A tryptophan lies on a strand of the target, a DUF2442 domain-containing protein from Gammaproteobacteria, offering its broad ring to an antibody Fv. Here that antibody is changed one mutant at a time, each compared with the parent, the best design so far. Nothing here is measured: every structure and outcome is a prediction.

Target: MTSLNSTNFNMSIDVKFAQAFELEIWVKTNAGHRIIQLNSRDEHTAACTDDAPYIECGLDAALHDEEWHTLSGNLAAFVSAISGLTLQKVQSIIVRGNGRVDNITLSP

Starting antibody: VH: QVQLTESGPGLVAPSQSLSITCTVSGFSLTKRSVHWVRQPPGKGLEWLVVIWTMGGTLYNSALKSRLSISKDNSKSQVFLKMNSLQTDDTAMYYCARGWTFDYWGQGTTLTVSS VL: DIELTQSPATLSVTPGDSVSLSCRASQSVYWLLHWYQQKSHESPRLLIKYISTLDSGIPSRFSGSGSGTDFTLSINSVETEDFGMYFCQQGFDYPLTFGGGTKLEIK

Computed backbone of the complex, before any changes:
Amino acid sequence: MTSLNSTNFNMSIDVKFAQAFELEIWVKTNAGHRIIQLNSRDEHTAACTDDAPYIECGLDAALHDEEWHTLSGNLAAFVSAISGLTLQKVQSIIVRGNGRVDNITLSP
Amino acid sequence: QVQLTESGPGLVAPSQSLSITCTVSGFSLTKRSVHWVRQPPGKGLEWLVVIWTMGGTLYNSALKSRLSISKDNSKSQVFLKMNSLQTDDTAMYYCARGWTFDYWGQGTTLTVSS
Amino acid sequence: DIELTQSPATLSVTPGDSVSLSCRASQSVYWLLHWYQQKSHESPRLLIKYISTLDSGIPSRFSGSGSGTDFTLSINSVETEDFGMYFCQQGFDYPLTFGGGTKLEIK
């Protein structure tokens, strides 16, 4: 787990995995804690569901092709669009899987 | 009136397979995850597996080689299969809703005995 | 696996007493700690989610507190319907795990 404890909501992270992985972004919202889970499992396409405490989003399974990929986006807009909640703080990131991550950034 | 109801075979011989069904009502399987949890007689609770709203699955690693979970969203049914049953698989098997297990079924008893 | 150690194993009390049940995790489970009640021959029932949030319909005599690795379920003025088993459960890491339980019984 990497502690971020930030009010900057534009996130970028580089990933390199050979197998399915999960990226959990732990956040505080106006309705309490949530976990944004991004996963590269084959069972679904790039879509999201809200099942508290999780905001689960499927990534393209091609992302675990053992090449470097950059994932980026505005977490506040994302949380609002999926759950209708207001993002207050990005707390930490947990990476699950065997692979590498680099260049984790949060910006205004 | 959220409800979960398990149904299963009751008695099964060792080395055979378990197939049990959780039928849900009052919510959609596209909106809530479902878990399977078991409880041996007089003992504690053991989490087995979850199926996520979008169909992803996560298994208790101690049992992963023997477990399979699937669902049919349109029939509001979740299916659990467990292979290579042993006597210590004797337990009450529950399905439970969501990540807080806010609703549980009444459970179905499995007895594994020769 | 994350172990949850509940203590005491048994609490014998008279209705009207106030009690505290302990749950200790082998590593931090952050805010992903829940409590369940199970009466004889019944399914578990969610009492408290996320350490301290009472589930809908749970009497206010129940409360939860703690953080990280040390958690407490408190019952203020135990009622006769409160006797049974109490389990904590962590949702932080897989496999999800339960504590061994505390039996609350009449003295």
């Amino acid at each position: 787990m990497t502690s971020l404890n930030s009010t900057n909501f534009n996130m970028s992270i580089d990933v390199k995995f050979a197998q399915a992985f999960e990226l959990e972004i732990w956040v505080k919202t106006n309705a309490g804690h949530r976990i944004i889970q991004l996963n590269s499992r084959d069972e679904h396409t790039a879509a999201c569901t809200d099942d508290a405490p999780y905001i689960e989003c499927g990534l393209d399974a091609a992302l675990h092709d053992e090449e470097w990929h950059t994932l980026s986006g505005n977490l506040a807009a994302f949380v609002s669009a999926i759950s209708g909640l207001t993002l207050q703080k990005v707390q930490s990131i947990i990476v699950r899987g065997n692979g590498r991550v680099d260049n984790i950034t949060l910006s205004p | 009136q959220v409800q979960l109801t398990e149904s299963g075979p009751g008695l099964v011989a060792p080395s055979q397979s378990l197939s049990i069904t959780c039928t849900v009502s009052g919510f959609s399987l596209t909106k809530r995850s479902v878990h399977w949890v078991r409880q041996p007689p007089g003992k504690g609770l053991e989490w087995l597996v979850v199926i996520w709203t979008m169909g992803g699955t996560l298994y208790n690693s101690a049992l992963k080689s023997r477990l399979s979970i699937s669902k049919d969203n349109s029939k509001s049914q979740v299916f659990l299969k467990m292979n290579s049953l042993q006597t210590d698989d004797t337990a009450m098997y529950y399905c439970a809703r969501g990540w807080t297990f806010d609703y549980w079924g009444q459970g179905t008893t499995l007895t594994v005995s020769s | 696996d994350i172990e949850l150690t509940q203590s005491p194993a048994t609490l014998s009390v008279t209705p009207g007493d106030s009690v505290s049940l302990s749950c200790r995790a082998s590593q931090s489970v952050y805010w992903l700690l829940h409590w369940y009640q199970q009466k004889s021959h019944e399914s578990p029932r969610l009492l408290i989610k996320y350490i301290s949030t009472l589930d809908s319909g749970i009497p206010s005599r129940f409360s939860g507190s703690g953080s990280g690795t040390d958690f407490t379920l408190s019952i203020n003025s135990v009622e006769t319907e409160d006797f049974g088993m109490y389990f904590c459960q962590q949702g932080f890491d897989y496999p999800l795990t339960f504590g061994g339980g505390t039996k609350l019984e009449i003295k």

Numbering runs sequentially along each chain, without an antibody scheme. At the start, the light chain gathers around that tryptophan, target Trp26, while the heavy chain covers the region around target Thr49 and Asp51.

Does swapping heavy-chain Trp99 to His make the antibody stickier?

Result: No, it is predicted to be far less sticky. In the parent, this CDR-H3 tryptophan rests against target Pro53 and Tyr54. The mutant cannot be placed reliably, perhaps because the smaller ring covers too little of them.

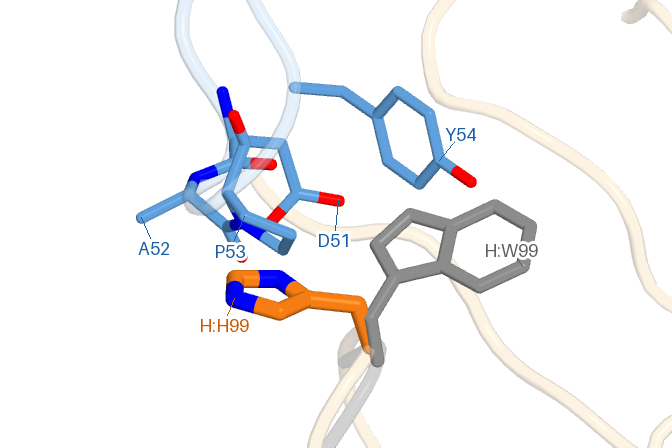
Heavy-chain Trp99 (gray) to His (orange), overlaid on the parent's pose, with target Asp51, Ala52, Pro53 and Tyr54 in blue. Dashes in these pictures mark polar contacts in a single prediction; only those that persist from model to model count as bonds in the text.

Is the light-chain Tyr30 to His mutant a worse binder than the parent?

Result: Yes, it is predicted to be much worse. The CDR-L1 tyrosine lies against target Met1 and Trp26. Histidine, smaller and more polar, probably suits these greasy neighbours poorly, though it yields no dependable structure to check.

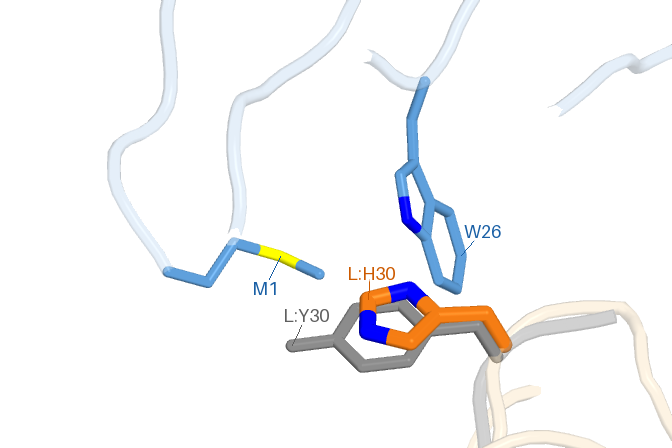
Light-chain Tyr30 to His on the parent's pose, with target Met1 and Trp26.

Is binding impaired by combining heavy-chain Arg32 to Tyr, light-chain Leu32 to Phe and light-chain Phe92 to Leu?

Result: Yes, predicted binding is severely impaired. In the parent, both light-chain residues touch target Trp26, and Phe92 also meets target Met1 and Ile94 while its backbone hydrogen-bonds to target Arg96. Heavy-chain Arg32 only grazes target Asp51. The mutant's placement is uncertain, and no single swap can be blamed.

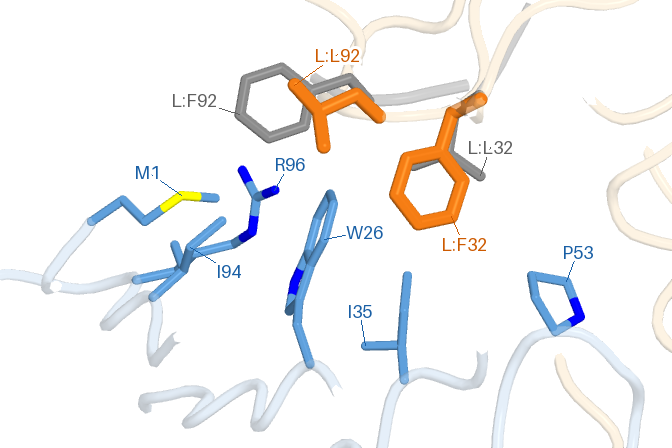
Light-chain Leu32 to Phe and Phe92 to Leu on the parent's pose, with target Met1, Trp26, Ile94 and Arg96.

Does light-chain Gly91 to Lys help the antibody stick?

Result: No, it makes computed binding far worse. This CDR-L3 glycine just brushes target Tyr54. A long, charged side chain may not fit here, but without a trustworthy pose that remains a guess.

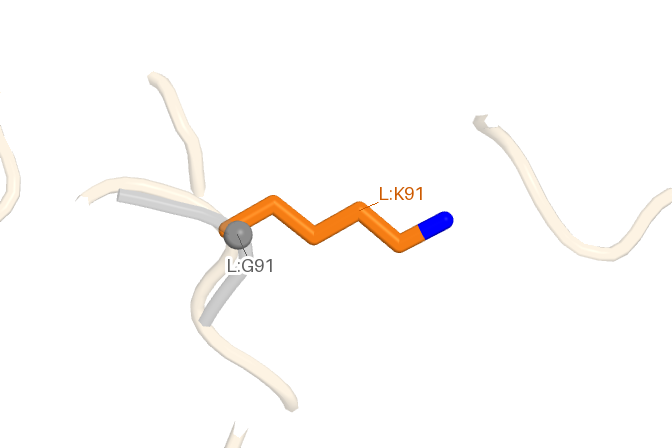
Light-chain Gly91 to Lys on the parent's pose, with no target residue near enough to draw.

Does light-chain Trp31 to Ile make the antibody stickier?

Result: No, it is modelled as less sticky. The tryptophan spans target Trp26, His33, Ile35 and Pro53, whereas isoleucine reaches only His33. The ring's breadth seems to matter, beyond simply being hydrophobic.

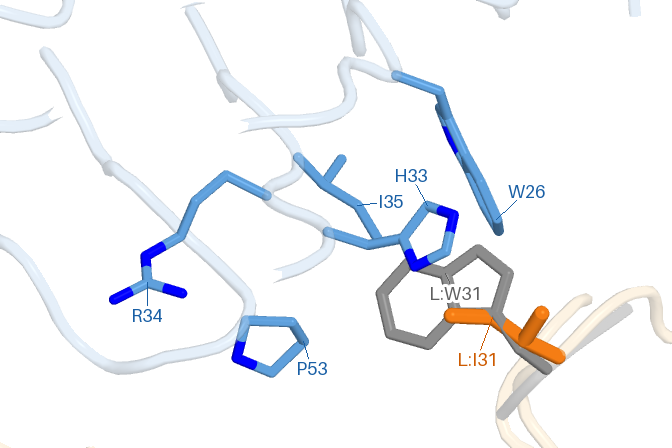
Light-chain Trp31 to Ile, with target Trp26, His33, Ile35 and Pro53.

Does the light-chain Tyr50 to Ser mutant bind worse than the parent?

Result: Yes, far worse in the prediction. The CDR-L2 tyrosine leans on target Pro53, and aromatic rings generally pair well with proline. Serine is probably too short to stand in, and no convincing complex emerges.

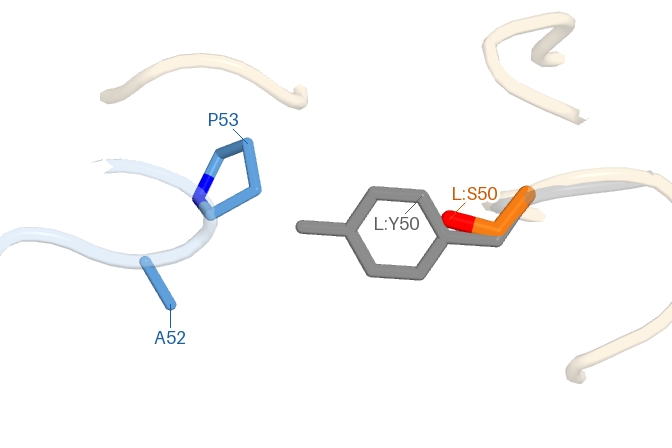
Light-chain Tyr50 to Ser on the parent's pose, with target Ala52 and Pro53.

Is binding impaired by heavy-chain Trp99 to Leu?

Result: Yes, it is predicted to be badly impaired, with no reliable pose. Neither histidine's small ring nor leucine's greasiness replaces tryptophan, suggesting that target Pro53 and Tyr54 need a large, flat partner.

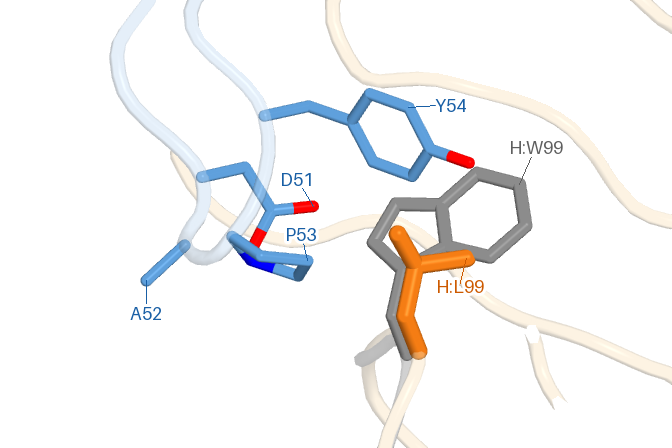
Heavy-chain Trp99 to Leu on the parent's pose, with target Asp51, Ala52, Pro53 and Tyr54.

Would light-chain Asp93 to Arg make the antibody stick better?

Result: No, predicted binding becomes much worse. The parent's aspartate forms a salt bridge with target Arg96. A bulkier residue of the same charge as that neighbour may be unwelcome, although the mutant's contacts cannot be established.

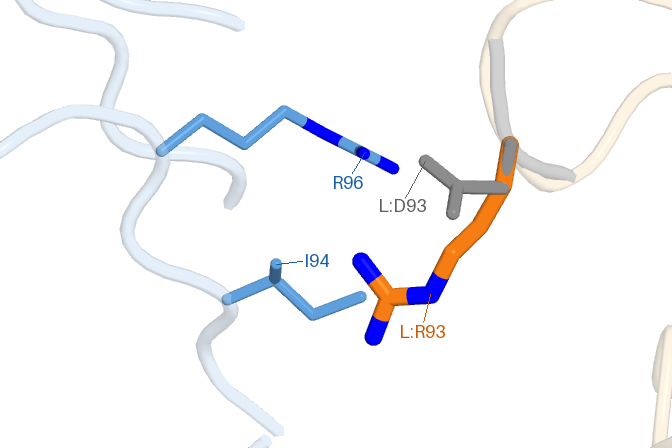
Light-chain Asp93 to Arg on the parent's pose, with target Ile94 and Arg96.

Does heavy-chain Thr53 to Ser make the antibody stickier?

Result: Yes, it is predicted to be stickier, and this mutant becomes the parent. Serine keeps the CDR-H2 hydrogen bond to target Thr49 but gives up threonine's packing against target Thr49 and Asp51. Heavy-chain Met54 also loses touch with target His44. These losses do not explain the gain.

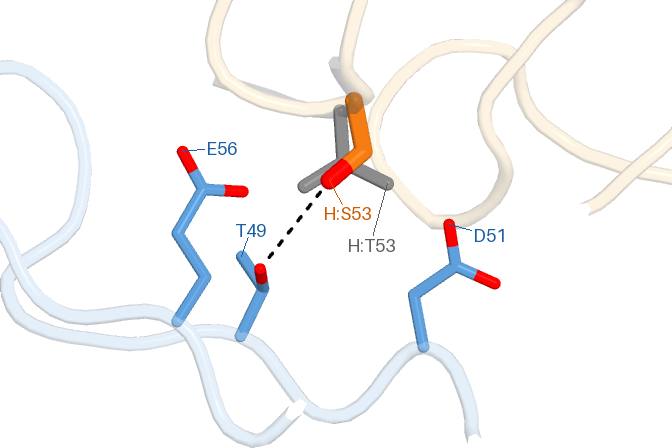
Heavy-chain Thr53 to Ser, with target Thr49, Asp51 and Glu56.

Is the light-chain Asp93 to Tyr mutant a worse binder than the parent?

Result: Yes, it is computed to be far worse and finds no settled position. Tyrosine cannot form the salt bridge to target Arg96. Since a neutral residue also fails, repulsion cannot be the whole story; added bulk or loss of the acid could account for both swaps.

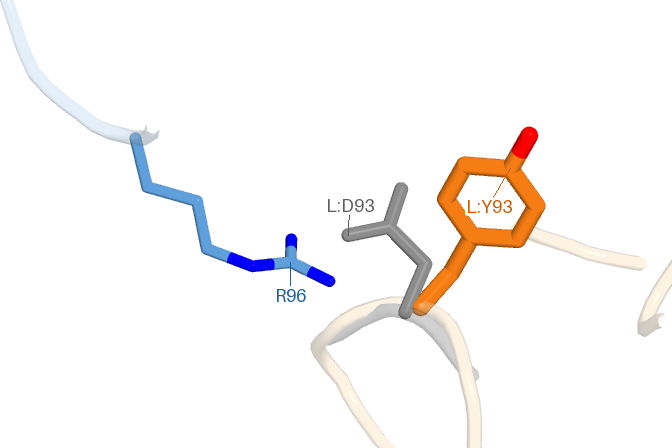
Light-chain Asp93 to Tyr on the parent's pose, with target Arg96.

Is binding impaired by swapping heavy-chain Val34 to Thr, Met54 to Arg and Gly56 to Leu together?

Result: Not at all; predicted binding is enhanced, and all three swaps carry forward. Methionine rested on target Ala47, Thr49 and Glu56. Arginine still lies against the latter two, forms a salt bridge with target Asp42, and hydrogen-bonds to target Thr49 and the backbone of His44 and Ala47. Leucine settles against target Asn39, Arg41 and Asp42, where glycine only skimmed Arg41 and Glu43. Heavy-chain position 34 makes no steady contact either way.

Meanwhile, heavy-chain Trp52 loses contact with target Tyr54, and heavy-chain Ser53 loses its bond to target Thr49. The new grip on the target's loop plausibly outweighs this, but the credit belongs to the set.

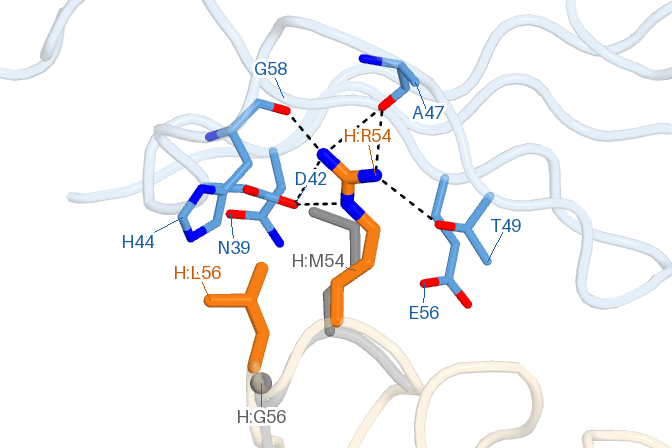
Heavy-chain Met54 to Arg and Gly56 to Leu, with target Asn39, Asp42, His44, Ala47, Thr49 and Glu56.

Does heavy-chain Trp52 to Arg help the antibody stick?

Result: Yes, it improves predicted binding and joins the parent. Tryptophan hydrogen-bonded to target Gln37 and lay against it and Glu56. Arginine stays against target Glu56 and forms salt bridges with both it and Glu22. That suits an acidic patch, though shedding tryptophan's bulk could also be the benefit.

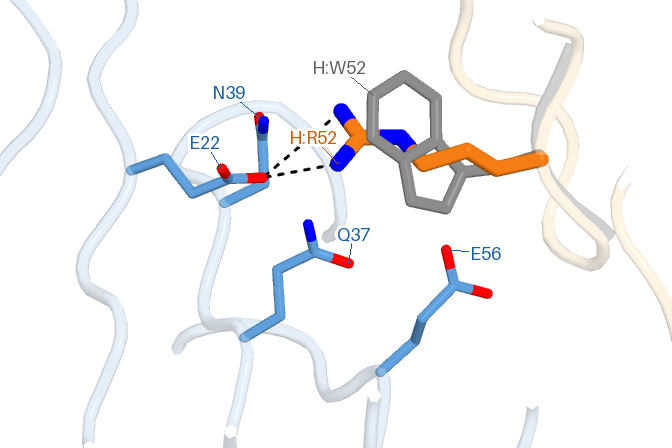
Heavy-chain Trp52 to Arg, with target Glu22, Gln37, Asn39 and Glu56.

Does heavy-chain Ser33 to Thr make the antibody stickier?

Result: No, it is expected to be far less sticky. Both residues hydrogen-bond to target Asp51 through backbone and side chain. Nearby, heavy-chain Arg32 gains a salt bridge to that aspartate, heavy-chain Trp99 loses a hydrogen bond to it, and heavy-chain Arg54 loses one to target Thr45. The extra methyl may crowd CDR-H1, but the contacts hardly explain so large a drop.

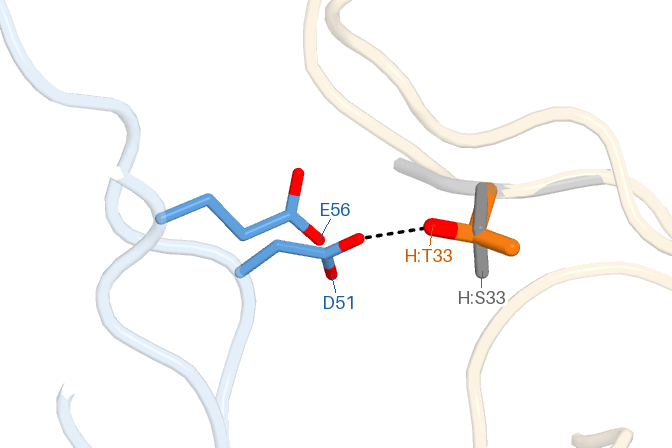
Heavy-chain Ser33 to Thr, with target Asp51 and Glu56.

Does the heavy-chain Ser53 to Thr mutant bind worse than the parent?

Result: No, it is predicted to be about equivalent, so serine stays. Serine now only grazes target Thr49, Asp51 and Glu56; threonine presses on the first two and hydrogen-bonds to the third. Heavy-chain Arg54 trades its bond to target Thr45 for one to the His44 backbone. Serine's earlier advantage apparently depended on its surroundings.

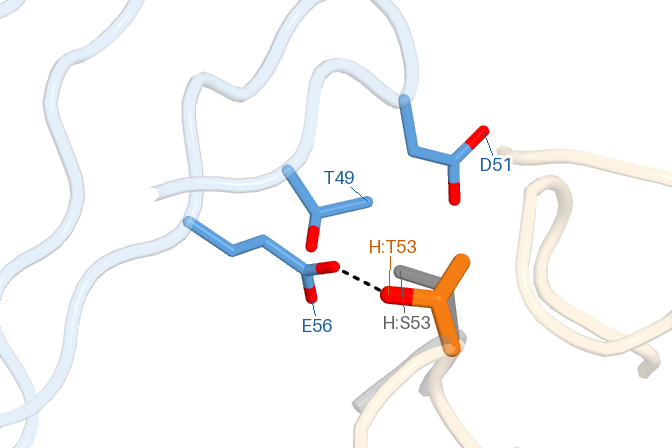
Heavy-chain Ser53 to Thr, with target Thr49, Asp51 and Glu56.

Is binding impaired by heavy-chain Arg54 to Lys?

Result: Yes, modelled binding is greatly impaired. Lysine keeps the salt bridge to target Asp42 and bonds to the His44 backbone, but loses the hydrogen bonds to target Thr45, Thr49 and the Ala47 backbone. Charge alone seems insufficient: arginine's forked tip can serve several partners at once.

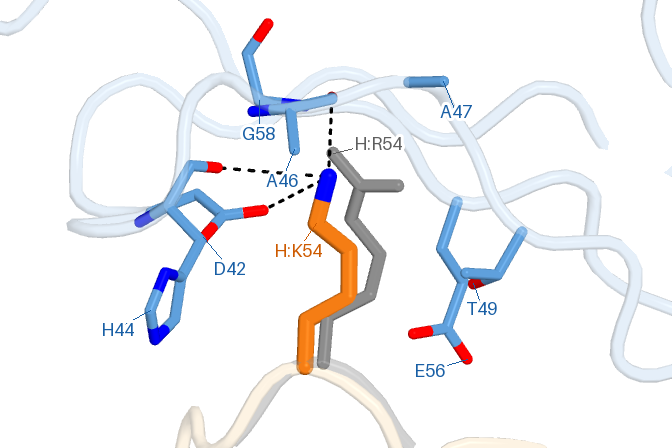
Heavy-chain Arg54 to Lys, with target Asp42, His44, Ala47, Thr49 and Glu56.

Would heavy-chain Arg52 to Tyr make the antibody stick better?

Result: No, predicted binding stays roughly where it was, and arginine is kept. Tyrosine gives up the salt bridges and scarcely reaches target Glu22, Gln37 and Glu56. Heavy-chain Thr57 gains a backbone hydrogen bond to target Arg41, while heavy-chain Arg54 loses its bond to target Thr45. Positive charge at heavy-chain position 52 therefore looks optional.

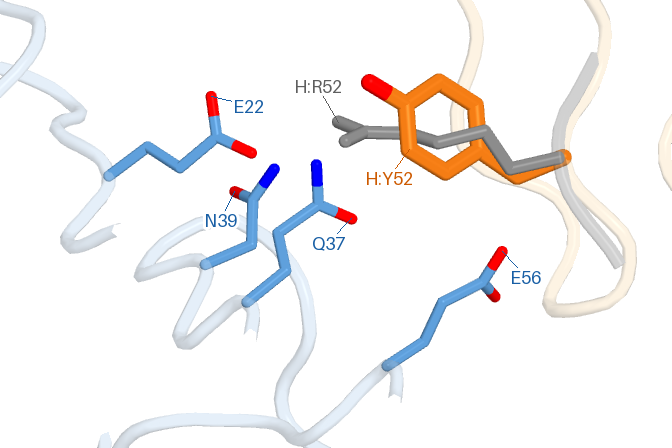
Heavy-chain Arg52 to Tyr, with target Glu22, Gln37, Asn39 and Glu56.

Does light-chain Leu32 to Lys make the antibody stickier?

Result: No, it is predicted to be less sticky. Lysine still touches target Trp26 and adds a hydrogen bond to target Tyr54. However, heavy-chain Arg52 loses its salt bridge to target Glu22, and heavy-chain Arg54 and Trp99 lose bonds to target Thr45 and Asp51, respectively. Tucking a charge among aromatic rings may also be costly.

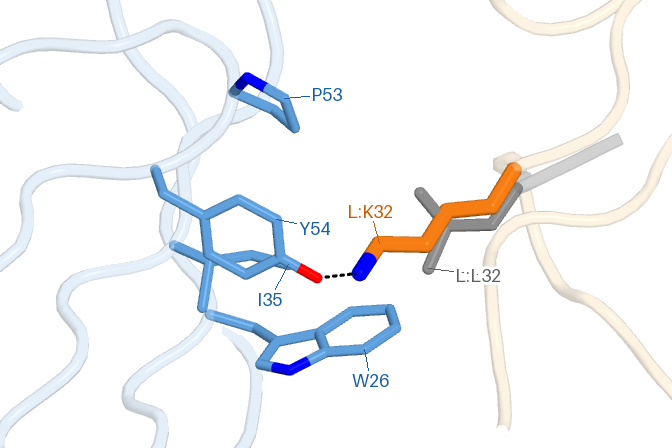
Light-chain Leu32 to Lys, with target Trp26, Ile35, Pro53 and Tyr54.

Is the light-chain Pro95 to Thr mutant a worse binder than the parent?

Result: No, it is predicted to be better, and the swap is kept. Neither residue steadily touches the target. Yet light-chain Tyr94 gains a hydrogen bond to target Glu22, while light-chain Asp93 loses its salt bridge to target Arg96 and heavy-chain Arg54 its bond to target Thr45. Removing the rigid proline may let CDR-L3 settle differently.

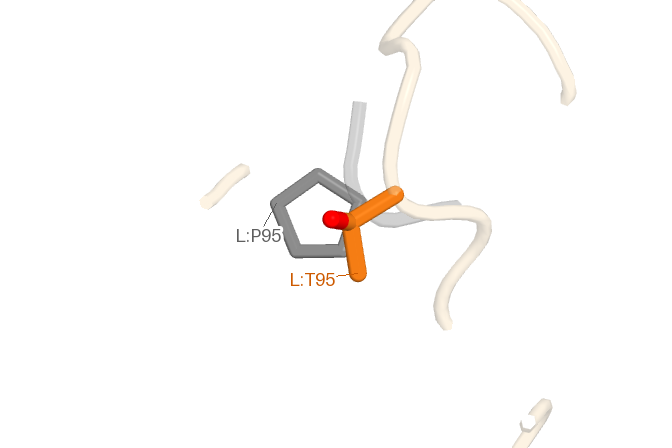
Light-chain Pro95 to Thr, with no target residue near enough to draw.

That mutant is the best design overall, with a confidently modelled interface and far better predicted binding than the start. It carries heavy-chain Val34 to Thr, Trp52 to Arg, Thr53 to Ser, Met54 to Arg and Gly56 to Leu, plus light-chain Pro95 to Thr.

Final antibody: VH: QVQLTESGPGLVAPSQSLSITCTVSGFSLTKRSTHWVRQPPGKGLEWLVVIRSRGLTLYNSALKSRLSISKDNSKSQVFLKMNSLQTDDTAMYYCARGWTFDYWGQGTTLTVSS VL: DIELTQSPATLSVTPGDSVSLSCRASQSVYWLLHWYQQKSHESPRLLIKYISTLDSGIPSRFSGSGSGTDFTLSINSVETEDFGMYFCQQGFDYTLTFGGGTKLEIK

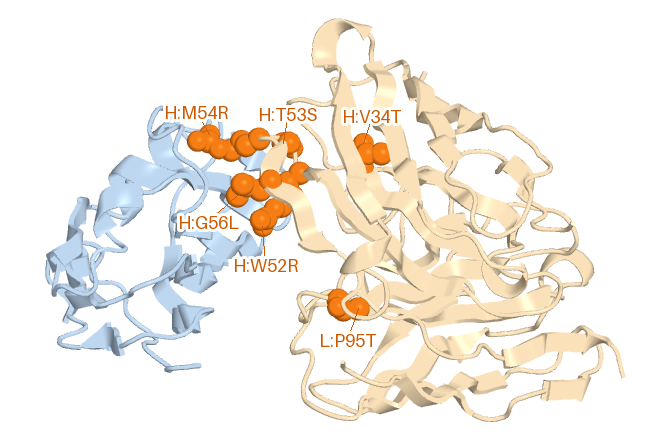
The final complex, with the target pale blue, the antibody pale orange and side chains that differ from the start as orange spheres.

So what does this target want? The predictions favor broad aromatic rings over target Trp26, Pro53 and Tyr54, supplied by heavy-chain Trp99 and light-chain Tyr30, Trp31 and Tyr50, with light-chain Leu32 and Phe92 completing the hydrophobic cover. On the polar side, they favor a small serine at heavy-chain 33 facing target Asp51, and arginine at heavy-chain 54 reaching the loop around target Asp42. Heavy-chain Leu56 adds packing, though it is never tested alone. There is latitude at heavy-chain 52 (arginine or tyrosine) and, in the remodelled loop, 53 (serine or threonine), while threonine is preferred to proline at light-chain 95.

The predictions argue against shrinking the aromatic cover, putting lysine at light-chain 32 or 91, or replacing light-chain Asp93 with something bulky, even though its salt bridge appears dispensable. They also warn against swaps that only look conservative: threonine at heavy-chain 33 and lysine at heavy-chain 54.